Redesigning a minibinder against a single-stranded DNA-binding protein

The surface covered by the binder was made mostly of β-strands, with a few loop residues alongside. It offered exposed leucines and aromatic rings, small polar side chains and several arginines. The target was a single-stranded DNA-binding protein from an unclassified Ruegeria, and the binder was a helical miniprotein of 91 residues.

Target sequence: MINATVTGRLGRDAELREHNGKPVLNMSIASRVGKDQTIWVSASFWGVRAERIAPMLTKGAAVAVVGAIDLLERDGRTYLRCDVRDVDILATAPAQDTKDAYAQ

Starting binder sequence: SLLSWSENLELFLDGIDEIIEEEGLELSEEYVTLFGMTMANLSVEEGVEITEEHFKSVAREKIKENKDSDDYGGIAQAVFDEIVEELKAQQ

Modelled complex:
């Protein structure tokens, strides 16, 4: 088992979903590694707290997540999943509450 | 037996790449990656084993209809839900 802290910015609004009556928040984190390389991390955060924080987790928000890491290496690219145990919102994005509504 | 997250992701990325080639599509790296990762998350979370063939059979038209969408999670959820319904119908 690998546990890590992942920091980055959301590449899109976090998606709040429900599975079997339990909330889950999916975050697509763009984590910068090196000069001009970005690795995508799919971070899943379960539970009641996921519902509370979801409105703050819009595109461009800066986050730190801690949890267990799964990975795939394919065609020279690395894909990461994080099963989140804890999440910190480091900065919210400007005008985050209305961003998706304007994009439609 | 159930596949790991990485085994599921490789399967879905392979299926998406084949659809792209067969249909002559151009999808962004972001689209392919986030669609594939969402499918893998759903499969592991729900404990469902999906074959590449079944994924492709359902996903092809949804990707074609939504090639310009940025709602990768919603498209993946719709594909996943249809596959699960088809698996139930095969019992």
């Amino acid at each position: 088992m690998i546990n890590a802290t992942v920091t980055g910015r959301l590449g899109r609004d976090a998606e709040l979903r429900e599975h079997n009556g339990k909330p889950v928040l999916n975050m697509s984190i763009a984590s910068r590694v090196g000069k001009d390389q970005t690795i995508w991390v799919s971070a899943s955060f379960w539970g009641v707290r996921a519902e509370r924080i979801a409105p703050m987790l819009t595109k461009g928000a800066a986050v730190a997540v801690v949890g267990a890491i799964d990975l795939l290496e394919r065609d020279g690219r690395t894909y990461l999943r994080c099963d989140v145990r804890d999440v910190d919102i480091l900065a919210t994005a400007p005008a985050q509450d209305t961003k998706d509504a304007y994009a439609q | 037996s159930l596949l790991s997250w990485s085994e599921n992701l490789e399967l879905f990325l392979d299926g998406i790449d084949e659809i792209i080639e067969e249909e002559g599509l151009e999808l962004s790296e972001e689209y392919v990656t986030l669609f594939g990762m969402t499918m893998a998350n759903l499969s592991v979370e729900e404990g469902v084993e999906i074959t590449e063939e079944h994924f492709k059979s359902v996903a092809r038209e949804k990707i074609k209809e939504n090639k310009d969408s940025d709602d990768y999670g919603g498209i993946a959820q719709a594909v996943f839900d249809e596959i699960v319904e088809e698996l139930k119908a095969q019992q």

Every structure and every effect on binding described here was computed, not measured. At the start, helix 1 of the binder lay against target L72, R74 and Y79, helix 2 reached from target R77 to W46 and H19, and the beginning of helix 4 met target R12 and R17. Each mutant was made from the best design so far, called the incumbent, and compared with it.

The first mutant carried E45D in helix 2, and predicted binding was essentially unchanged. The glutamate had rested against target W46, whereas the shorter aspartate formed a salt bridge with target R81. One contact seemingly paid for the other, and the starting design remained the incumbent.

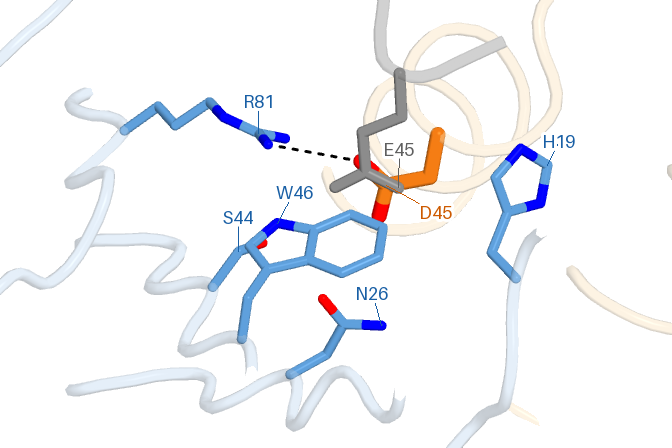
E45D is shown near target W46 and R81, with the old side chain in gray, the new one in orange and target residues in blue. Only one of the repeated predictions is pictured each time, with dashes for its possible hydrogen bonds; a bond that most other predictions lack is treated as absent in the text.

E10Y, in helix 1, was predicted to be harmless but no help. The glutamate had touched target L72, and the tyrosine reached both L72 and R74. The wider contact apparently added little, and the edit was not kept.

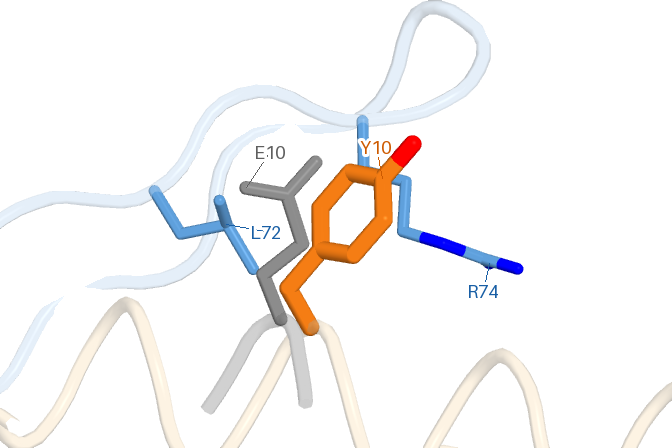
E10Y is shown beside target L72 and R74.

With T33L in helix 2, the mutant was expected to be a far weaker binder. The threonine had sat against target W40 and Y79. The mutant could not be placed reliably on the target, so a poor fit for the larger, nonpolar leucine was only a possible explanation.

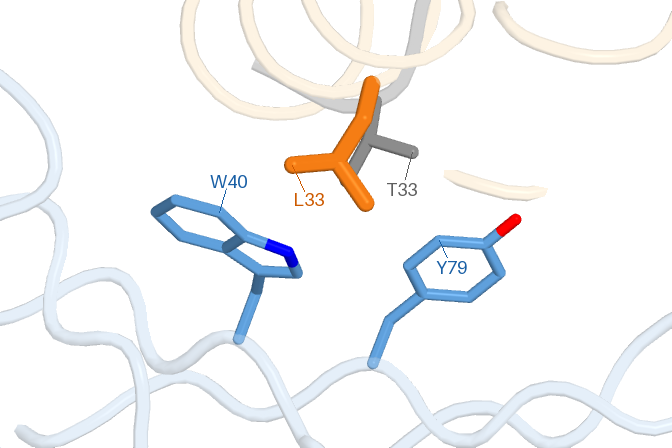
The site of T33L is shown with target W40 and Y79.

The pair T33D and Q77Y was computed to be favorable. In helix 2, D33 gave up target W40 but stayed against Y79, hydrogen bonded to it and formed a salt bridge with target R77. In helix 4, binder Q77 had only grazed target R17 and H19, while the tyrosine lay against E15 and R17. Either the charge pairing or the broad ring could have supplied the gain. Both edits entered the new incumbent.

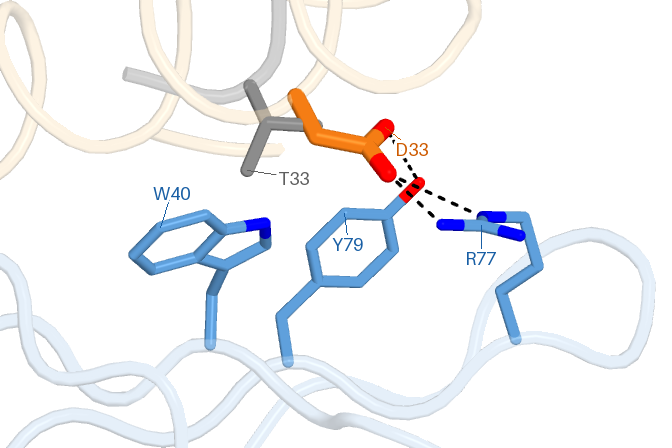
T33D is shown with target W40, R77 and Y79.

E10R, E29P, D33S and L42K came together, and predicted binding was greatly reduced. No trustworthy model of the complex emerged. The edits removed both acids that had paired with target R77, replaced a leucine touching target R17 with a positive charge, and put a proline into helix 2. Any of these could have contributed.

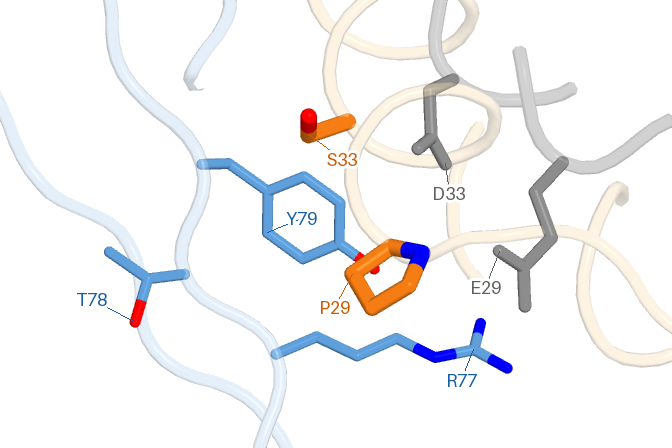
The sites of D33S and E29P are shown with target R77, T78 and Y79.

G73Y, in helix 4, gave what was expected to be a much stronger binder. The glycine had scarcely reached target R12. The tyrosine settled against target E15 and N26 and hydrogen bonded to the backbone of S28, probably filling space that had been empty. The binder also shifted on the surface, and its E30 left target W40 and formed a salt bridge with R12. This mutant became the incumbent.

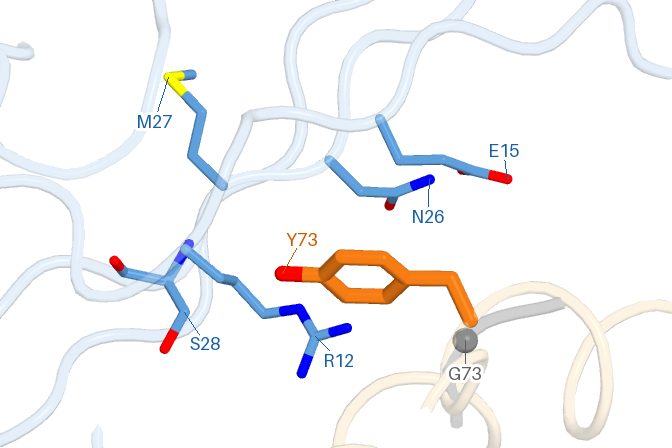
G73Y is shown near target E15, N26 and S28, with the old binder laid onto the new pose.

N41F, in helix 2, was predicted to be very harmful. The asparagine had hydrogen bonded to target S42 and R81. Phenylalanine touched target V24, S44, W46 and R81 but could make neither bond, and the hydrogen bond from binder E45 to target S44 also disappeared. Extra nonpolar contact seemed a poor exchange for these polar partners.

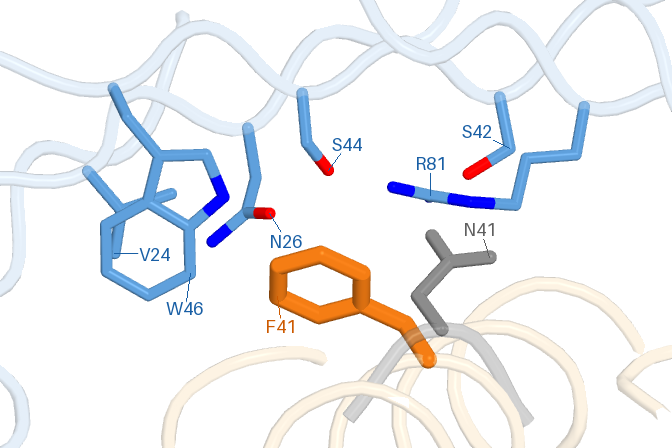
N41F is shown among target V24, S42, S44, W46 and R81.

A mutant combining E10K, E29D, E45V and E46N was far inferior by the score. Position 10 remained marginal, and the shortened D29 lost its salt bridge to target R77. V45 still touched target W46 but lacked the polar links to S44, W46 and R81, while N46 hydrogen bonded to target N20 instead of H19. The lost polar contacts probably mattered, though their shares could not be separated.

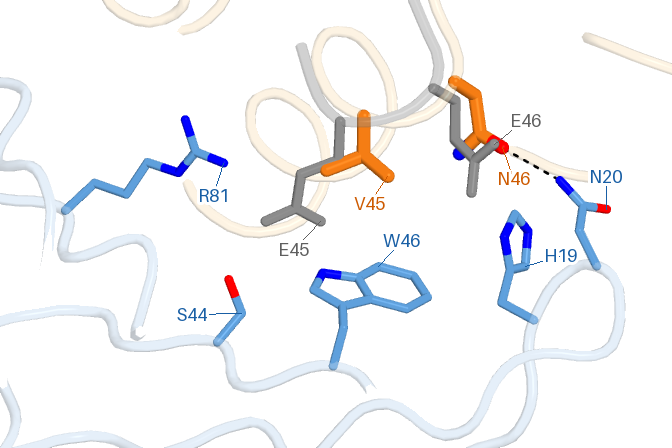
E45V and E46N are shown with target H19, N20, S44, W46 and R81.

Predicted binding was sharply reduced by Y73S. The serine hydrogen bonded to target E15, but it no longer covered E15 and N26 or reached the backbone of S28. Since glycine had also been much poorer than tyrosine, the position seemed to need the ring's bulk and reach, which a hydroxyl alone could not replace.

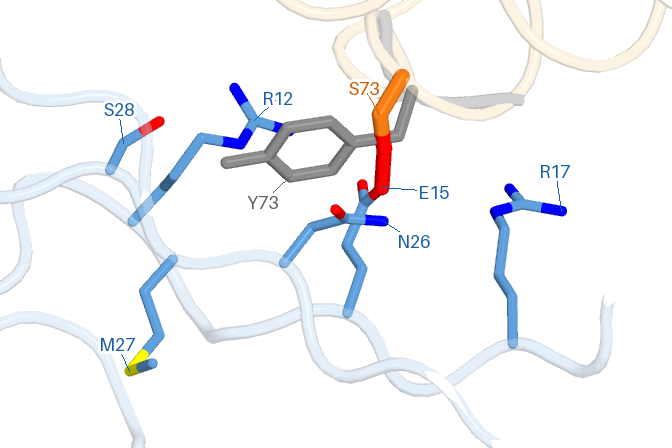
Y73S is shown with target E15, N26 and S28.

E10L left predicted binding about the same, and the incumbent stayed. The leucine made closer contact with target L72 and R74, which the glutamate by then only brushed. As with tyrosine earlier, more contact here brought no evident benefit.

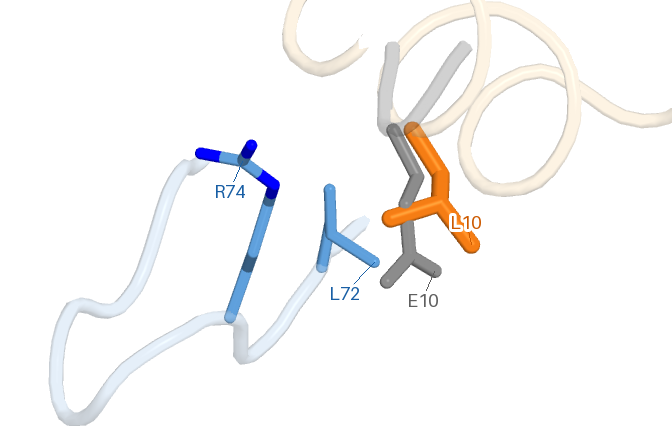
E10L is shown next to target L72 and R74.

Together, L9F and E29N were computed to be unfavorable. F9 kept the leucine's partners, target L72 and Y79, although neighboring binder residues W5 and L13 lost touch with target L80 and Y79, respectively. N29 traded the salt bridge to target R77 for contact with Q104. Crowding along helix 1 and the missing charge were both plausible causes.

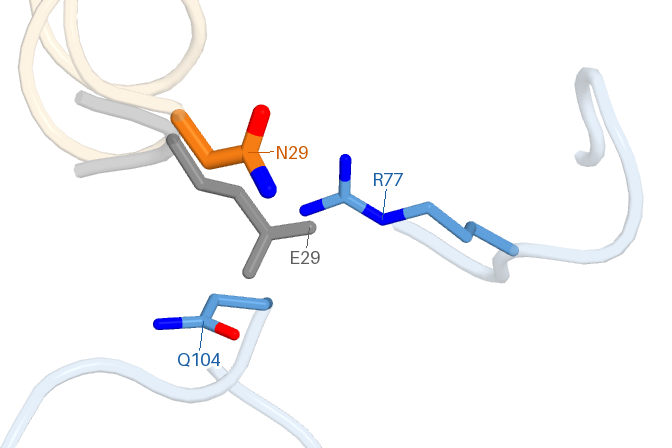
E29N is shown with target R77 and Q104.

The mutant with E45Y and K62Y was level with the incumbent by the score and was not kept. Y45 stayed against target W46 and hydrogen bonded to K22, in place of the glutamate's polar links to S44, W46 and R81. Position 62, in helix 3, had no lasting contact with the target as either residue.

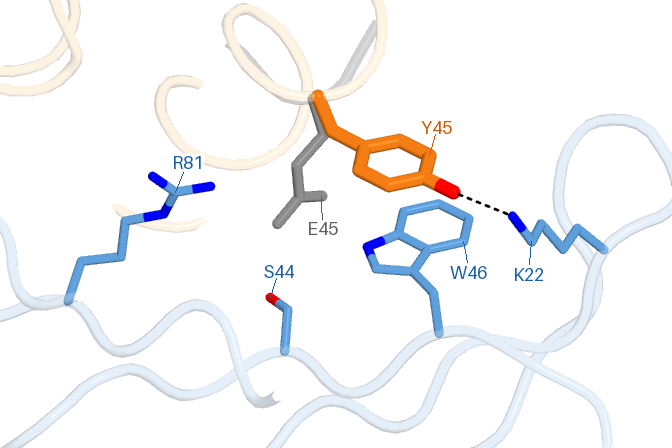
E45Y is shown with target K22, S44, W46 and R81.

E29A with E46R was expected to make a weaker binder. Alanine could not sustain the salt bridge to target R77. R46 lay against target H19 and N20 but lost the glutamate's hydrogen bond to H19. Each edit removed an acid and a polar interaction, so either could have been responsible.

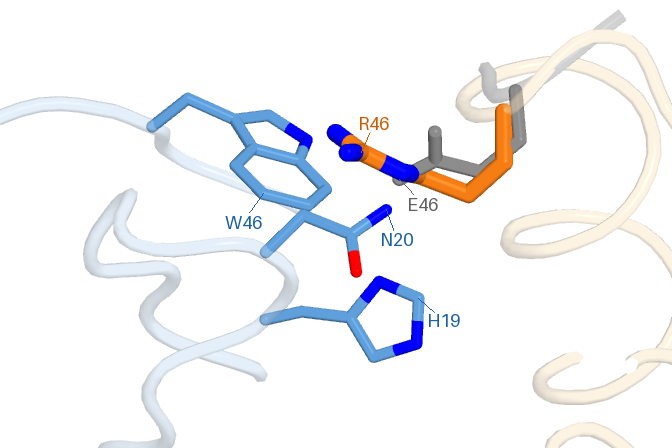
E46R is shown near target H19, N20 and W46.

On its own, E45Y was predicted to be harmless, with no gain to displace the incumbent. The ring again met target W46 and hydrogen bonded to K22, while binder N41 switched a hydrogen bond from target R81 to S44. The new arrangement appeared to be worth about as much as the old.

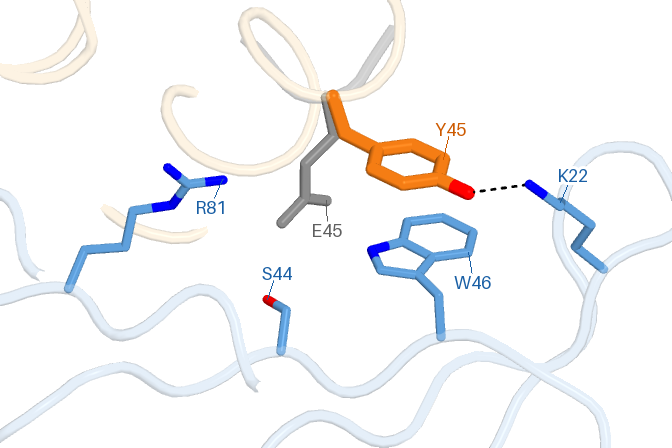
The single edit E45Y is shown among target K22, S44, W46 and R81.

The combination of E10A, L42I, E46L and Y73L was computed to be strongly unfavorable. Positions 10 and 42 had little target contact before or after. L46 still touched target H19, and L73 still touched target E15 and N26, but the hydrogen bonds to H19 and the S28 backbone were gone. Binder E30 also lost its salt bridge with target R12. Nonpolar contact alone seemed insufficient, although no single edit could be blamed.

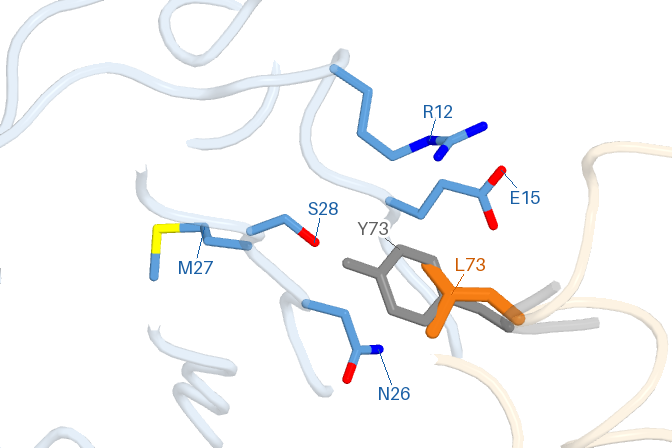
Y73L is shown with target R12, E15, N26 and S28.

When L13Y was paired with E29R, predicted binding was reduced. Y13, in helix 1, met target R74 and Y79 just as the leucine had. R29 put a positive charge beside target R77, where there had been a salt bridge. Repulsion was the simpler explanation, but a cost from the bulkier tyrosine could not be excluded.

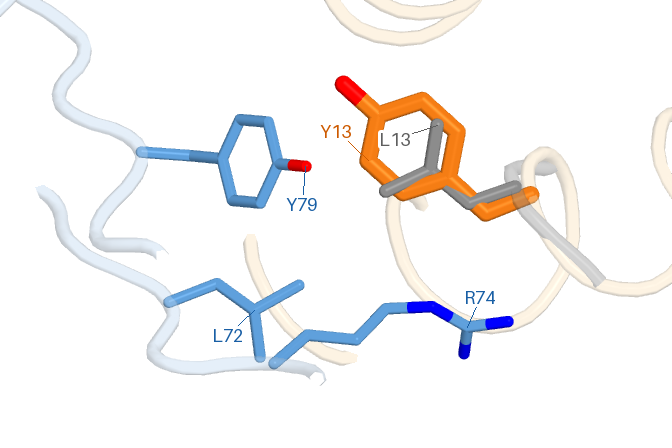
L13Y is shown with target L72, R74 and Y79.

A mutant carrying F35V, E45Y, I63L and L87I was superior by the score and became the incumbent. Y45 again engaged target K22 and W46, while binder L42 gained contact with target W46 and binder Y77 with target N26. Positions 35, 63 and 87, in helices 2, 3 and 4, made no persistent target contact before or after. Because E45Y alone had been neutral, the gain presumably needed at least one of those three edits, perhaps through the binder's internal packing. The contacts did not explain it.

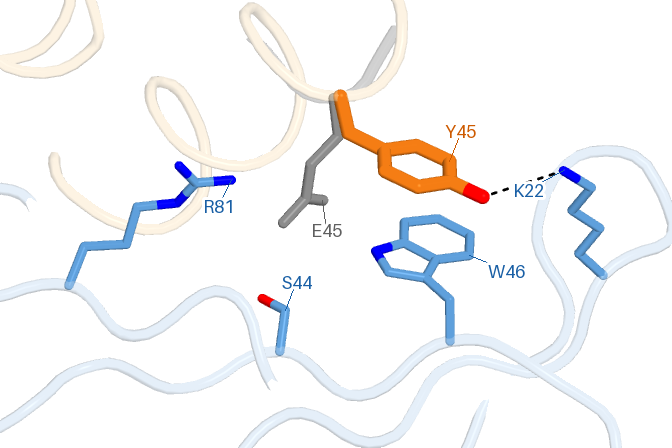
E45Y is shown in this mutant beside target K22, S44, W46 and R81.

L9H, in helix 1, was predicted to be severely harmful. Histidine touched the same target residues as leucine, L72 and Y79, while binder W5 lost target L80 and binder D33 lost its contacts with target Y102. The likely problem was a polar ring on a largely nonpolar patch.

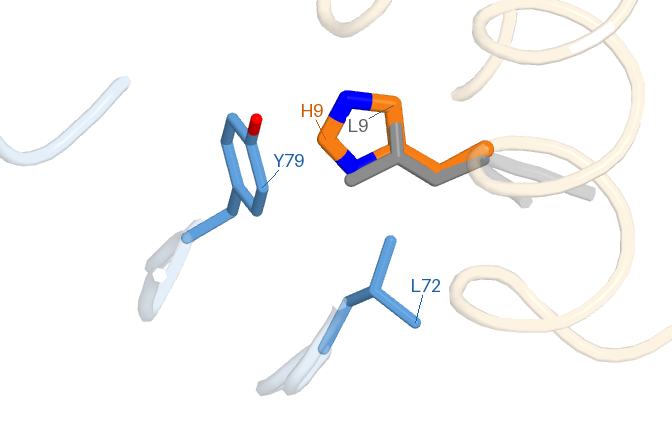
L9H is shown against target L72 and Y79.

With E30R in helix 2, the design was expected to be a much weaker binder. The arginine kept the contact with target Y102 and added hydrogen bonds to the backbone of Y102 and A103. However, the salt bridge to target R12 became a close approach of two positive charges, which apparently outweighed the new bonds.

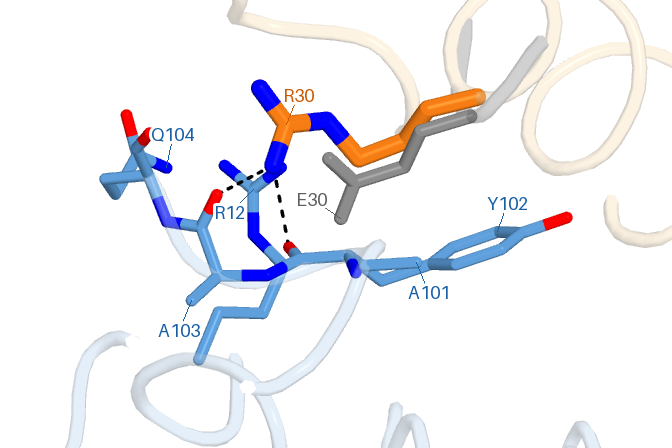
E30R is shown with target R12, Y102 and A103.

The best design overall therefore carried T33D, F35V, E45Y, I63L, G73Y, Q77Y and L87I. Its predicted binding was greatly improved over the start, and its interface was modelled with confidence.

Final binder sequence: SLLSWSENLELFLDGIDEIIEEEGLELSEEYVDLVGMTMANLSVYEGVEITEEHFKSVAREKLKENKDSDDYYGIAYAVFDEIVEEIKAQQ

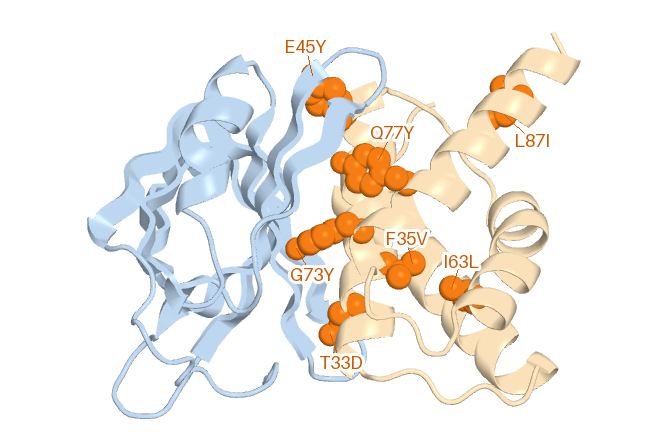
The whole final complex is shown with the target in pale blue, the binder in pale orange and the side chains that differ from the start as orange spheres.

Taken together, the predictions favored a binder that met the target's arginines with acids. Binder E30 paired with target R12, binder E29 and D33 with target R77, and binder D14 and D17, which were never varied, with target R74. The case for E30 was the most direct. Every mutant that replaced E29 also fared worse, but each carried other edits.

The predictions strongly favored tyrosine at binder position 73, where it covered target E15 and N26 and reached the S28 backbone. They also preferred a nonpolar leucine at position 9, which joined binder W5 and L13 around target Y79, and a small hydrogen-bonding asparagine at position 41. Binder Y77 lay against target R17 and binder E46 bonded to target H19, though neither was tested alone. Position 10 accepted glutamate, tyrosine or leucine, and position 45 accepted either acid or tyrosine.

The changes to avoid, as predicted, were leucine at binder position 33, phenylalanine at 41, histidine at 9, a small residue at 73 and a positive charge facing target R12. On this surface, added contact did not make up for a poor match in charge or polarity.